Steps in fitting a nanobody to a helical face of a ComFB family protein

A single glutamate stands out on this site: an acid on a helix, with nonpolar side chains close by and basic ones within reach. The target is a late competence development ComFB family protein from Eubacteriales, and the binder is a nanobody (VHH). Every structure and binding result here is a computed estimate, and only experiments could confirm it. Residues are numbered sequentially along each chain as shown.

Target: MQLKNYMEEVVASVIKRVLKDANCCTCEKCINDVTAIALNNLPPRYIVTEEGELYLKFREIQQQYEVDAIAAILRAAEIVKKNPRHA

Starting design: QVQLQESGGGLVQAGESLRLSCAASGGTSGIILMGWFRQAPGKEREFVASISVSSGRTYAMDFVKGRFTISRDNSKNTLYLQMNSLKPEDTAVYYCAAFRSRYDSSGREIEFYWGQGTQVTVSS

In silico complex, binder last:
């Protein structure tokens, strides 16, 4: 069993697509910067990783977290676009 | 495919208001989030605000808070942006966007759909 913030997985699952359509760079540094800003602006959703059953049980909750993550990424992308740190 | 049609743009004086509309049609099943973006001349497209389809929760950039209000009529699949206290800096083409989520054999897919845009011009 392992404690983790589920929102890290949600953000990771959508971030490349969202950044591409938001005209934000998808390089590793930009993805990390956007991820950090987005996660710091999302309420954490700590879970204990037992099995995939928890995720399948409440699909409506997963969609809500996905919406929250997309919105946080969009805000974060605007910040990163103005101050990119890629080499 | 999802089709988005914006309307309500125009030429206004600074301090005036406009209401933008975006009608969604076609395959609207699975849309989870709708929003507005804008693109000023010579600049990149930027996010303005979004609204959750299921909860009605809104997310807006700080530069428009207090002046712009996003809303949605669920029964009509129509998105609105009420823009008050307009400034010349708000001059841009405003785009409606929709985010559709679906699951297939390769996992979760997020699809973006864009309207054609509506011009808002704010003169001083």
């Amino acid at each position: 069993m392992q404690l983790k913030n589920y929102m890290e997985e949600v953000v990771a699952s959508v971030i490349k697509r969202v950044l591409k359509d938001a005209n934000c760079c998808t390089c590793e540094k930009c993805i990390n910067d956007v991820t950090a800003i987005a996660l710091n602006n999302l309420p954490p959703r700590y879970i204990v990783t037992e099995e995939g059953e928890l995720y399948l049980k409440f699909r409506e909750i997963q969609q809500q977290y996905e919406v929250d993550a997309i919105a946080a990424i969009l805000r974060a992308a605007e910040i990163v676009k103005k101050n990119p740190r890629h080499a | 495919q999802v089709q988005l049609q914006e309307s309500g743009g125009g030429l206004v004086q600074a301090g005036e208001s406009l209401r933008l509309s975006c009608a969604a049609s076609g395959g609207t099943s699975g849309i989870i989030l709708m929003g507005w973006f804008r693109q000023a001349p010579g600049k990149e497209r930027e996010f303005v605000a979004s609204i959750s389809v299921s909860s009605g929760r809104t997310y807006a950039m700080d530069f428009v808070k207090g002046r712009f209000t996003i809303s949605r009529d669920n029964s009509k699949n129509t998105l609105y942006l009420q823009m008050n206290s307009l400034k010349p800096e708000d001059t841009a083409v405003y785009y409606c966007a929709a985010f559709r989520s679906r699951y297939d054999s390769s996992g979760r897919e997020i699809e973006f759909y864009w309207g054609q845009g509506t011009q808002v011009t704010v003169s001083s």

That glutamate is target E66. Around it, target V14, V67, I70 and L74 form a nonpolar surface, while S13, R17, D21, D68, R75 and E78 supply polar and charged groups. In the starting design, binder F99 in CDR3 packs against I70 and L74, and binder R108, also in CDR3, forms a salt bridge with E66. Binder R57 and Y59 in CDR2 reach D68, and framework residues F47, M61 and D62 cover the end of the site near R75 and E78. Each step below swaps two binder residues at once and is compared with the working design, meaning the best so far.

The first step pairs S54R in CDR2 with R108S in CDR3. S54 has no steady contact with the target, whereas R108 hydrogen-bonds to S13 and both packs against and salt-bridges E66. Computed binding is about level, and the starting design remains the working design. R54 now packs on target E60, and S108 keeps a hydrogen bond to E66. The new contact and the remaining polar one may together offset the lost salt bridge.

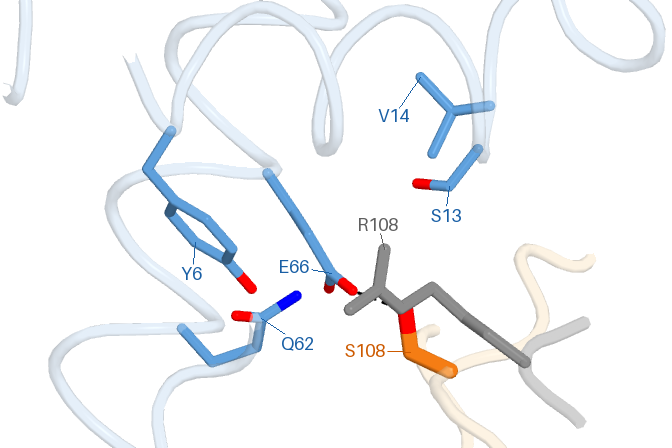
Close-up of R108S with target Y6, S13, V14, Q62 and E66; the old side chain is gray, the new one orange and the target blue. Each close-up shows one of several predicted models, with close polar atoms joined by dashes; the text counts only contacts that most of the models share.

The next step combines L33M in CDR1 with S50R in CDR2. L33 packs on target I70, and S50 makes only slight contact with A71. The pair is a far poorer predicted binder and is dropped. The model does not place this variant reliably, so its new contacts cannot be read. A long, charged arginine replacing a small serine beside an alanine is a plausible cause, though the two swaps are not separated.

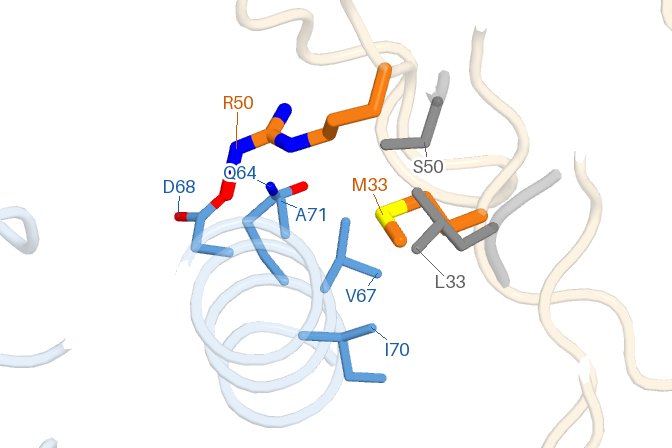
Close-up of L33M and S50R with target Q64, V67, D68, I70 and A71.

S52L in CDR2 is then tried with I110V in CDR3. S52 lightly touches target V67, and I110 packs on V14. The pair is predicted to bind far more weakly, and the working design stands. Again there is no dependable placement to inspect. Both new side chains are nonpolar, so polarity alone gives no ready explanation.

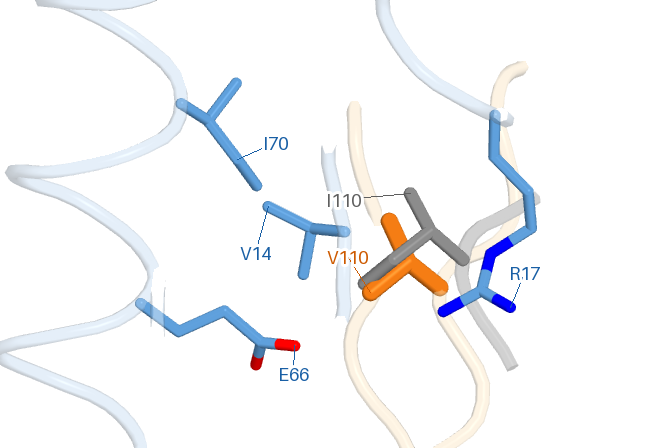
Close-up of I110V with target V14, R17, E66 and I70.

Another step joins R57T in CDR2 to I110N in CDR3. R57 holds a salt bridge with target D68, while I110 packs on V14. Computed binding goes down, and the pair is not kept. T57 has no steady contact, N110 only grazes S13, V14 and R17, and binder D62 loses its salt bridge with target R75. The likely cost is lost charge pairing together with a polar side chain where a nonpolar one had packed.

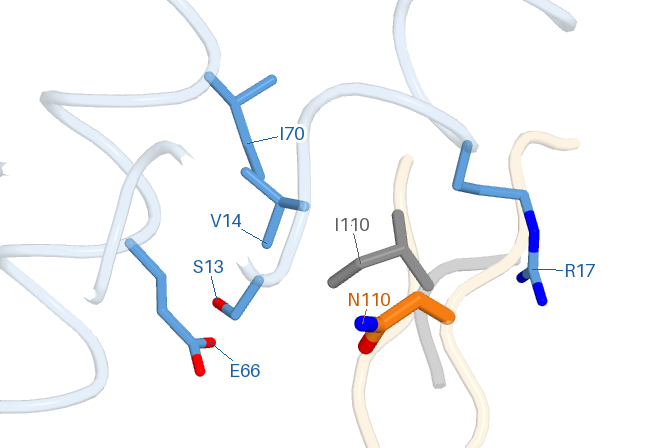
Close-up of I110N with target S13, V14, R17, E66 and I70.

L33V in CDR1 and I110Y in CDR3 come next. In the working design these positions pack on target I70 and V14, respectively. The result is essentially unchanged, so the working design stays. V33 packs on V67, while Y110 hydrogen-bonds to S13 and E66 and packs on S13, V14 and R17. F99 also gains packing on V18, and W114 a hydrogen bond to D21, but Y59 loses its packing on V67 and R108 its hydrogen bond to S13. These gains and losses plausibly cancel.

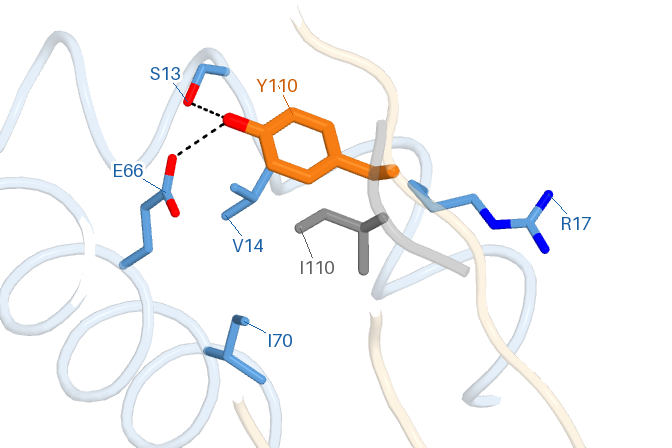
Close-up of I110Y with target S13, V14, R17, E66 and I70.

The following step makes two CDR3 swaps, S101R and F112V. S101 hydrogen-bonds to target E66, and F112 packs on R17, V18 and D21. This pair is predicted to bind more tightly and becomes the working design. R101 forms a salt bridge with E66, V112 still packs on D21, and framework W114 gains a hydrogen bond to D21, although R108 no longer packs on E66. The added positive charge opposite E66 probably helps, but the pair does not show how much each swap contributes.

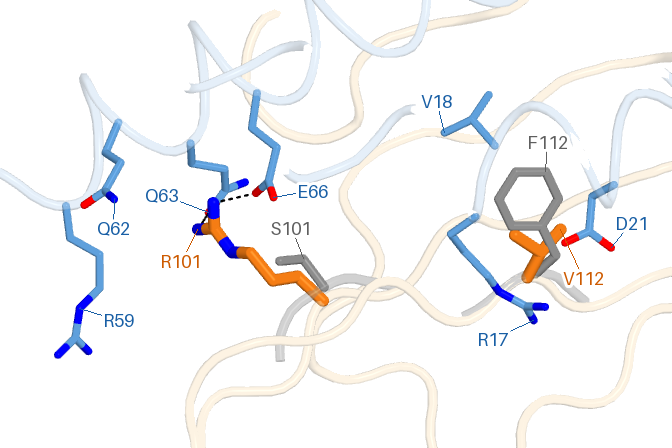
Close-up of F112V and S101R with target R17, V18, D21, R59, Q62, Q63 and E66.

From this new working design, R57Q in CDR2 is paired with I110E in CDR3. R57 salt-bridges target D68; I110 now packs on R17 and hydrogen-bonds to it through its own backbone. Computed binding goes down sharply, and neither swap is carried forward. The variant's pose is too uncertain to give contacts. Losing a positive charge near D68 and adding a negative one in the neighborhood of E66 would both be expected to hurt.

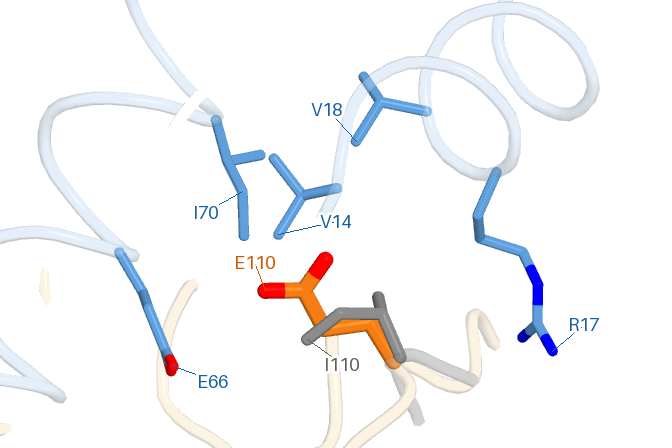
Close-up of I110E with target V14, R17, V18, E66 and I70.

Y59W in CDR2 and V112Y in CDR3 are tested together. Y59 packs on target V67, D68 and A71 and hydrogen-bonds to D68, while V112 packs on D21. The pair is a far poorer predicted binder, so the working design is retained. No trustworthy set of new contacts emerges. Both swaps bring in larger side chains, and crowding is one possible cause.

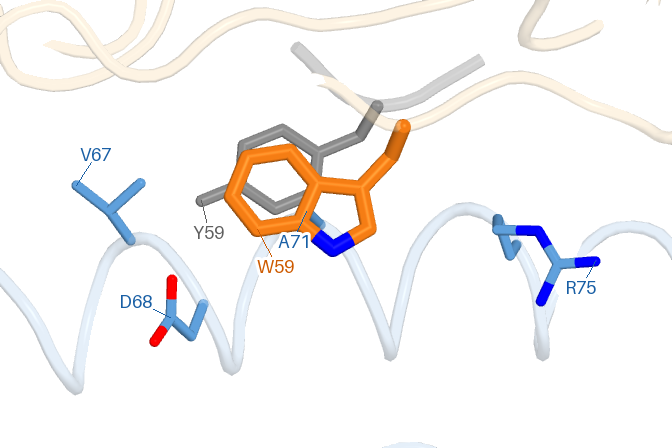
Close-up of Y59W with target V67, D68, A71 and R75.

R101I and R108T then change two arginines in CDR3. R101 carries the salt bridge to target E66, and R108 makes only marginal contact with S13. Predicted binding holds steady, and the working design does not change. I101 packs on E66, T108 hydrogen-bonds to it, and binder Y103 gains packing on R59 and E66 plus a hydrogen bond to E66; I32 loses its packing there. These replacement contacts may make up for the missing salt bridge.

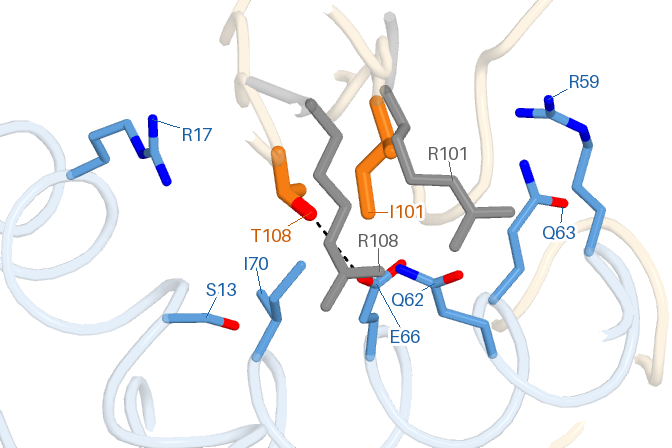
Close-up of R101I and R108T with target S13, R17, R59, Q62, Q63, E66 and I70.

L33M returns, this time with E111R in CDR3. L33 packs on target I70, and E111 barely meets R17. The pair is a better predicted binder and becomes the working design. M33 packs on both V67 and I70, and R101 gains packing on E66. R111 has no steady contact, while I32 loses its packing on E66 and I110 its backbone hydrogen bond to R17. The wider nonpolar contact of M33 is a likely contributor; the contacts do not show what R111 adds.

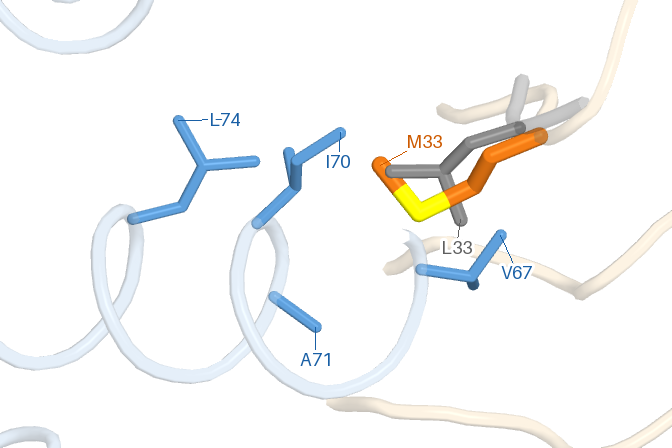
Close-up of L33M with target V67, I70, A71 and L74.

Two more CDR3 swaps follow, E109Y and V112M. E109 has no steady contact, and V112 packs on target D21. Computed binding goes up, and the working design now includes both. Y109 packs on R17. M112 packs on D21 and A22 and hydrogen-bonds to D21 through its own backbone, the W114 side chain hydrogen-bonds to the backbone of D21, and R108 packs on E66. The larger side chains probably help by covering more of the target, though their effects are not separated.

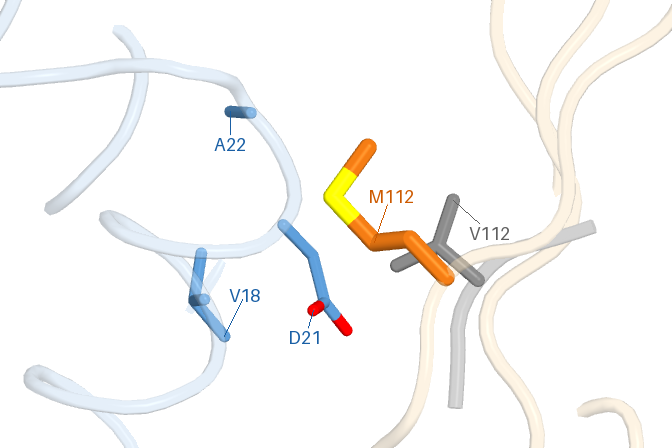
Close-up of V112M with target V18, D21 and A22.

Against this working design, I32S in CDR1 is joined to I110E in CDR3. I32 packs on target Q63 and V67, and I110 packs on I70. The pair is predicted to bind far more weakly and is set aside. Its placement is too uncertain to support a contact list. Both swaps replace nonpolar side chains with polar or charged ones, which suits neither V67 nor I70.

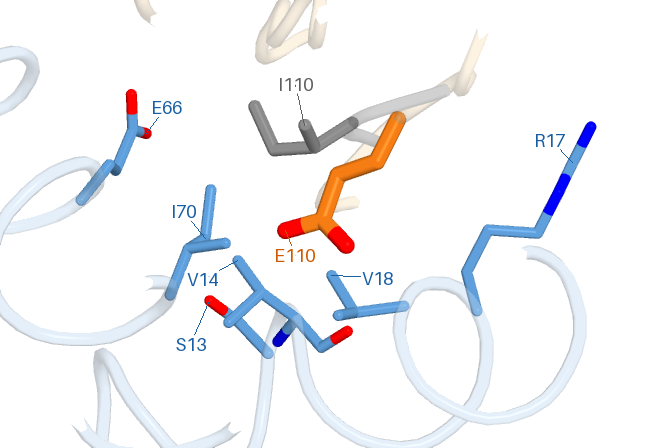
Close-up of I110E, laid onto the earlier design's pose, with target S13, V14, R17, V18, E66 and I70.

F99L and R111T are both in CDR3. F99 packs on target I70 and L74, while R111 sits close to the like-charged R17. The outcome is a large fall in predicted binding, leaving the working design as it was. L99 keeps I70 but loses L74, and T111 only brushes R17 and D21. M112 also loses A22, and W114 its hydrogen bond to the D21 backbone. The smaller, nonaromatic side chain at 99 probably covers too little of the nonpolar surface.

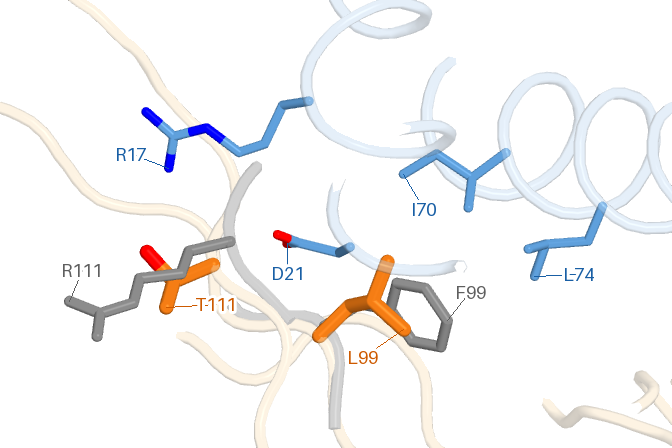
Close-up of F99L and R111T with target R17, D21, I70 and L74.

The arginines come up again with R101E and R108V. R101 salt-bridges target E66, packs on Q63 and E66, and hydrogen-bonds to Q62, despite lying near the like-charged R59. R108 hydrogen-bonds to S13 and also packs against and salt-bridges E66. Together the swaps are predicted to bind far more weakly, and the arginines stay. E101 forms a salt bridge with R59 and contacts Q63 but now sits close to E66, and V108 has no steady contact. Repulsion between the two glutamates probably outweighs the new salt bridge.

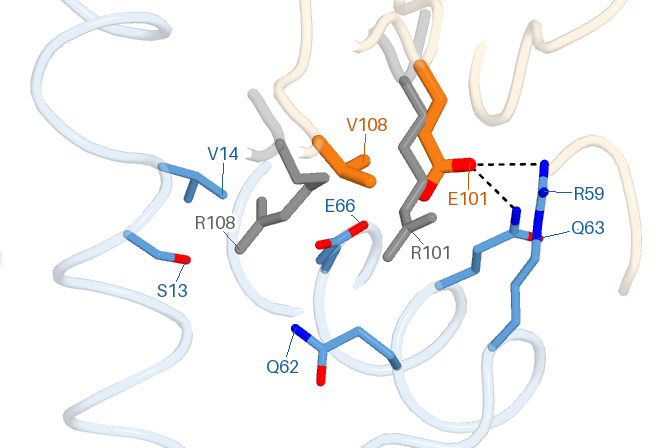
Close-up of R101E and R108V with target S13, V14, R59, Q62, Q63 and E66.

S50R and S52R place two arginines in CDR2. S50 grazes target A71, and S52 hydrogen-bonds to Q64. This is a far poorer predicted binder, and both serines are kept. The modelled pose is not firm enough to describe. Two long, charged side chains replacing small serines may simply be too bulky here.

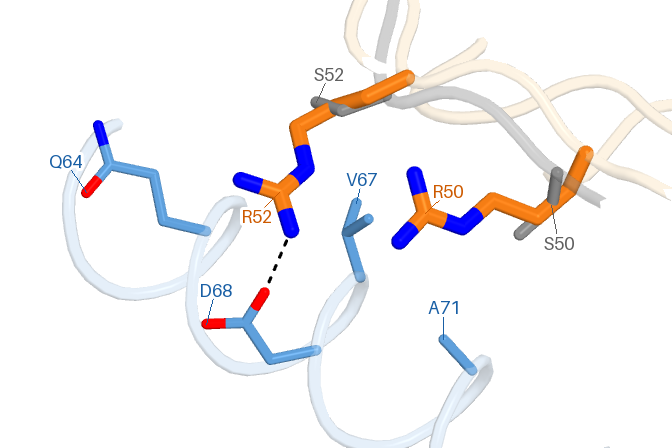
Close-up of S52R and S50R with target Q64, V67, D68 and A71.

S52H in CDR2 is tried with F99V in CDR3. S52 hydrogen-bonds to target Q64, and F99 packs on I70 and L74. Computed binding goes down, so the working design stands. H52 hydrogen-bonds to Q63 and packs on Q64 and V67, but V99 barely reaches I70. R101 and R108 lose their packing on E66, and R108 its hydrogen bond to S13. Histidine's added contacts apparently do not repay these losses, among them the aromatic packing at 99.

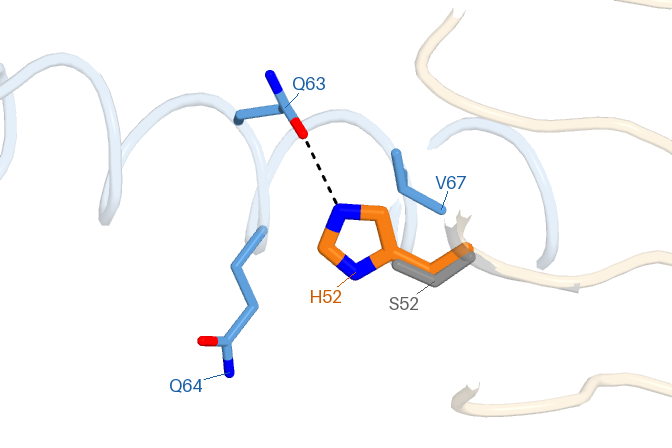
Close-up of S52H with target Q63, Q64 and V67.

Y59R in CDR2 is combined with Y109W in CDR3. Y59 hydrogen-bonds to target Q64 and D68 and packs on V67, D68 and A71; Y109 packs on R17. Predicted binding falls by a large margin, and both tyrosines remain. R59 packs only on A71, while W109 still packs on R17. S52 and S55 lose their hydrogen bonds to Q64, and R101 its packing on E66. The loss of the aromatic ring at 59 is the likelier problem, since the contact at 109 survives.

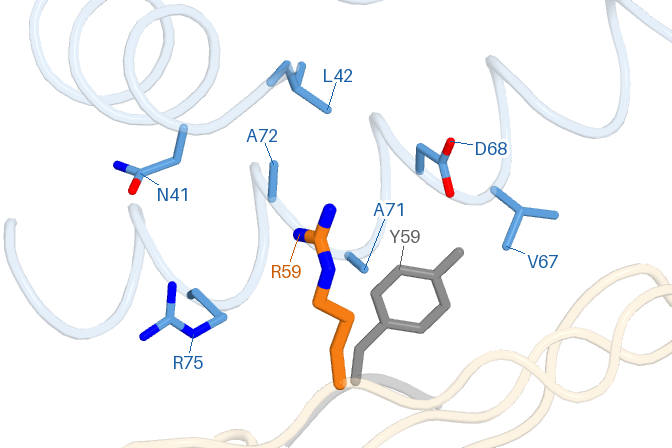
Close-up of Y59R with target N41, L42, V67, D68, A71, A72 and R75.

Y59F in CDR2 is paired with R108S in CDR3. Y59 has the hydrogen bonds and packing just described, and R108 again hydrogen-bonds to S13 and packs against and salt-bridges E66. The pair comes out about even, and the working design is kept. F59 retains all the packing but not the hydrogen bonds, and S108 has no steady contact. I110 gains packing on E66, while S52 loses its hydrogen bond to Q64 and R101 its packing on E66. Keeping the aromatic ring may be what preserves most of the predicted binding.

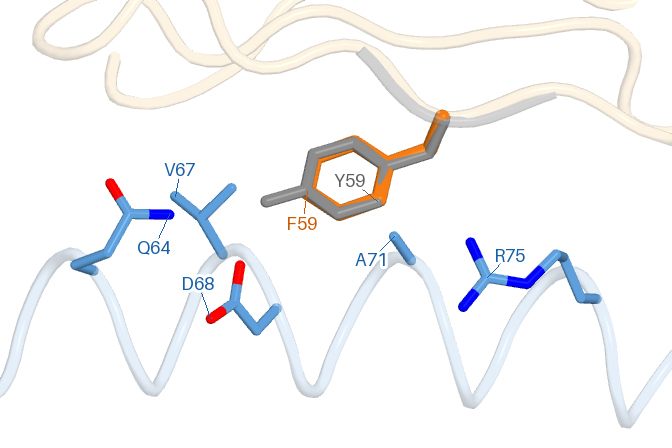
Close-up of Y59F with target Q64, V67, D68, A71 and R75.

Y59R appears once more, now beside F99N in CDR3. Y59 packs on target V67, D68 and A71 and hydrogen-bonds to Q64 and D68, while F99 packs on I70 and L74. The result is a far poorer predicted binder, and the working design is unchanged. No reliable pose shows the new contacts. Both swaps remove aromatic rings from partly nonpolar surroundings, a reasonable explanation for the drop.

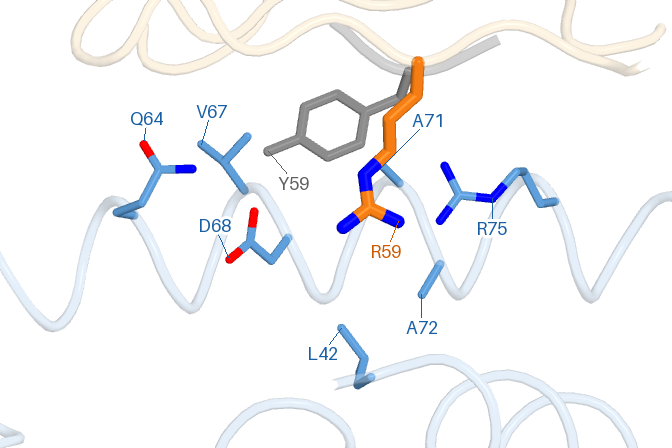
Close-up of Y59R, laid onto the earlier design's pose, with target L42, Q64, V67, D68, A71, A72 and R75.

The overall best is the design that gained E109Y and V112M. Relative to the start it carries L33M, S101R, E109Y, E111R and F112M, and it is predicted to bind far more tightly.

Final design: QVQLQESGGGLVQAGESLRLSCAASGGTSGIIMMGWFRQAPGKEREFVASISVSSGRTYAMDFVKGRFTISRDNSKNTLYLQMNSLKPEDTAVYYCAAFRRRYDSSGRYIRMYWGQGTQVTVSS

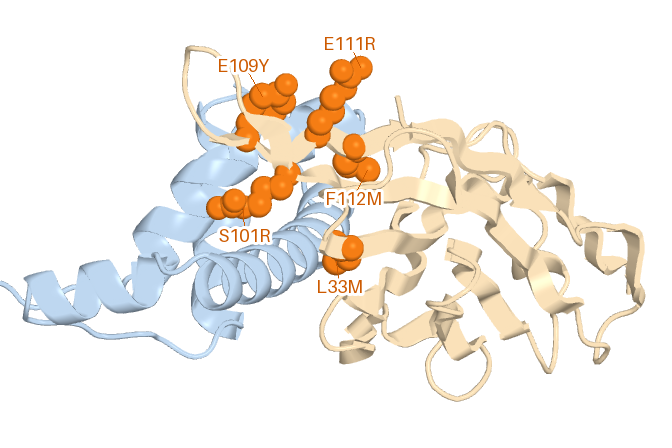
The whole final complex, with the target pale blue, the binder pale orange and the side chains that differ from the start shown as orange spheres.

For this target, the predictions favor a nonpolar, partly aromatic core with charges matched around it. Position 99 calls for phenylalanine against I70 and L74: leucine, valine and asparagine all accompany losses, though each came with another swap. Position 59 favors an aromatic ring of modest size. Phenylalanine is tolerated, arginine fares far worse with two different partners, and tryptophan does so in its single pairing. At 33, methionine covers V67 and I70 and appears in an improved pair, while valine appears in an even one.

Position 110 is best kept free of negative charge, since glutamate does far worse in both pairings. Isoleucine is retained and tyrosine looks acceptable; asparagine and valine appear only in weaker pairs. Near E66, arginine at 101 suits the acid, and glutamate there is best avoided. The salt bridges are not strictly essential, however: pairs with isoleucine at 101 or with serine or threonine at 108 hold level. Arginine at 57 matches D68, and both pairs that remove it do worse, though each also changes 110.

Small serines at 50 and 52 are the safer choice, as every pair that enlarges either one loses predicted binding. Toward R17 and D21, tyrosine at 109 and methionine at 112 arrive together with a gain, so their shares remain unknown. Arginine at 111 also comes with a gain, but its contacts do not explain why. Overall, the predictions favor keeping aromatic and nonpolar side chains over V67, I70 and L74, placing positive charge near E66 and D68, and avoiding acids beside E66 or bulk at the small CDR2 positions.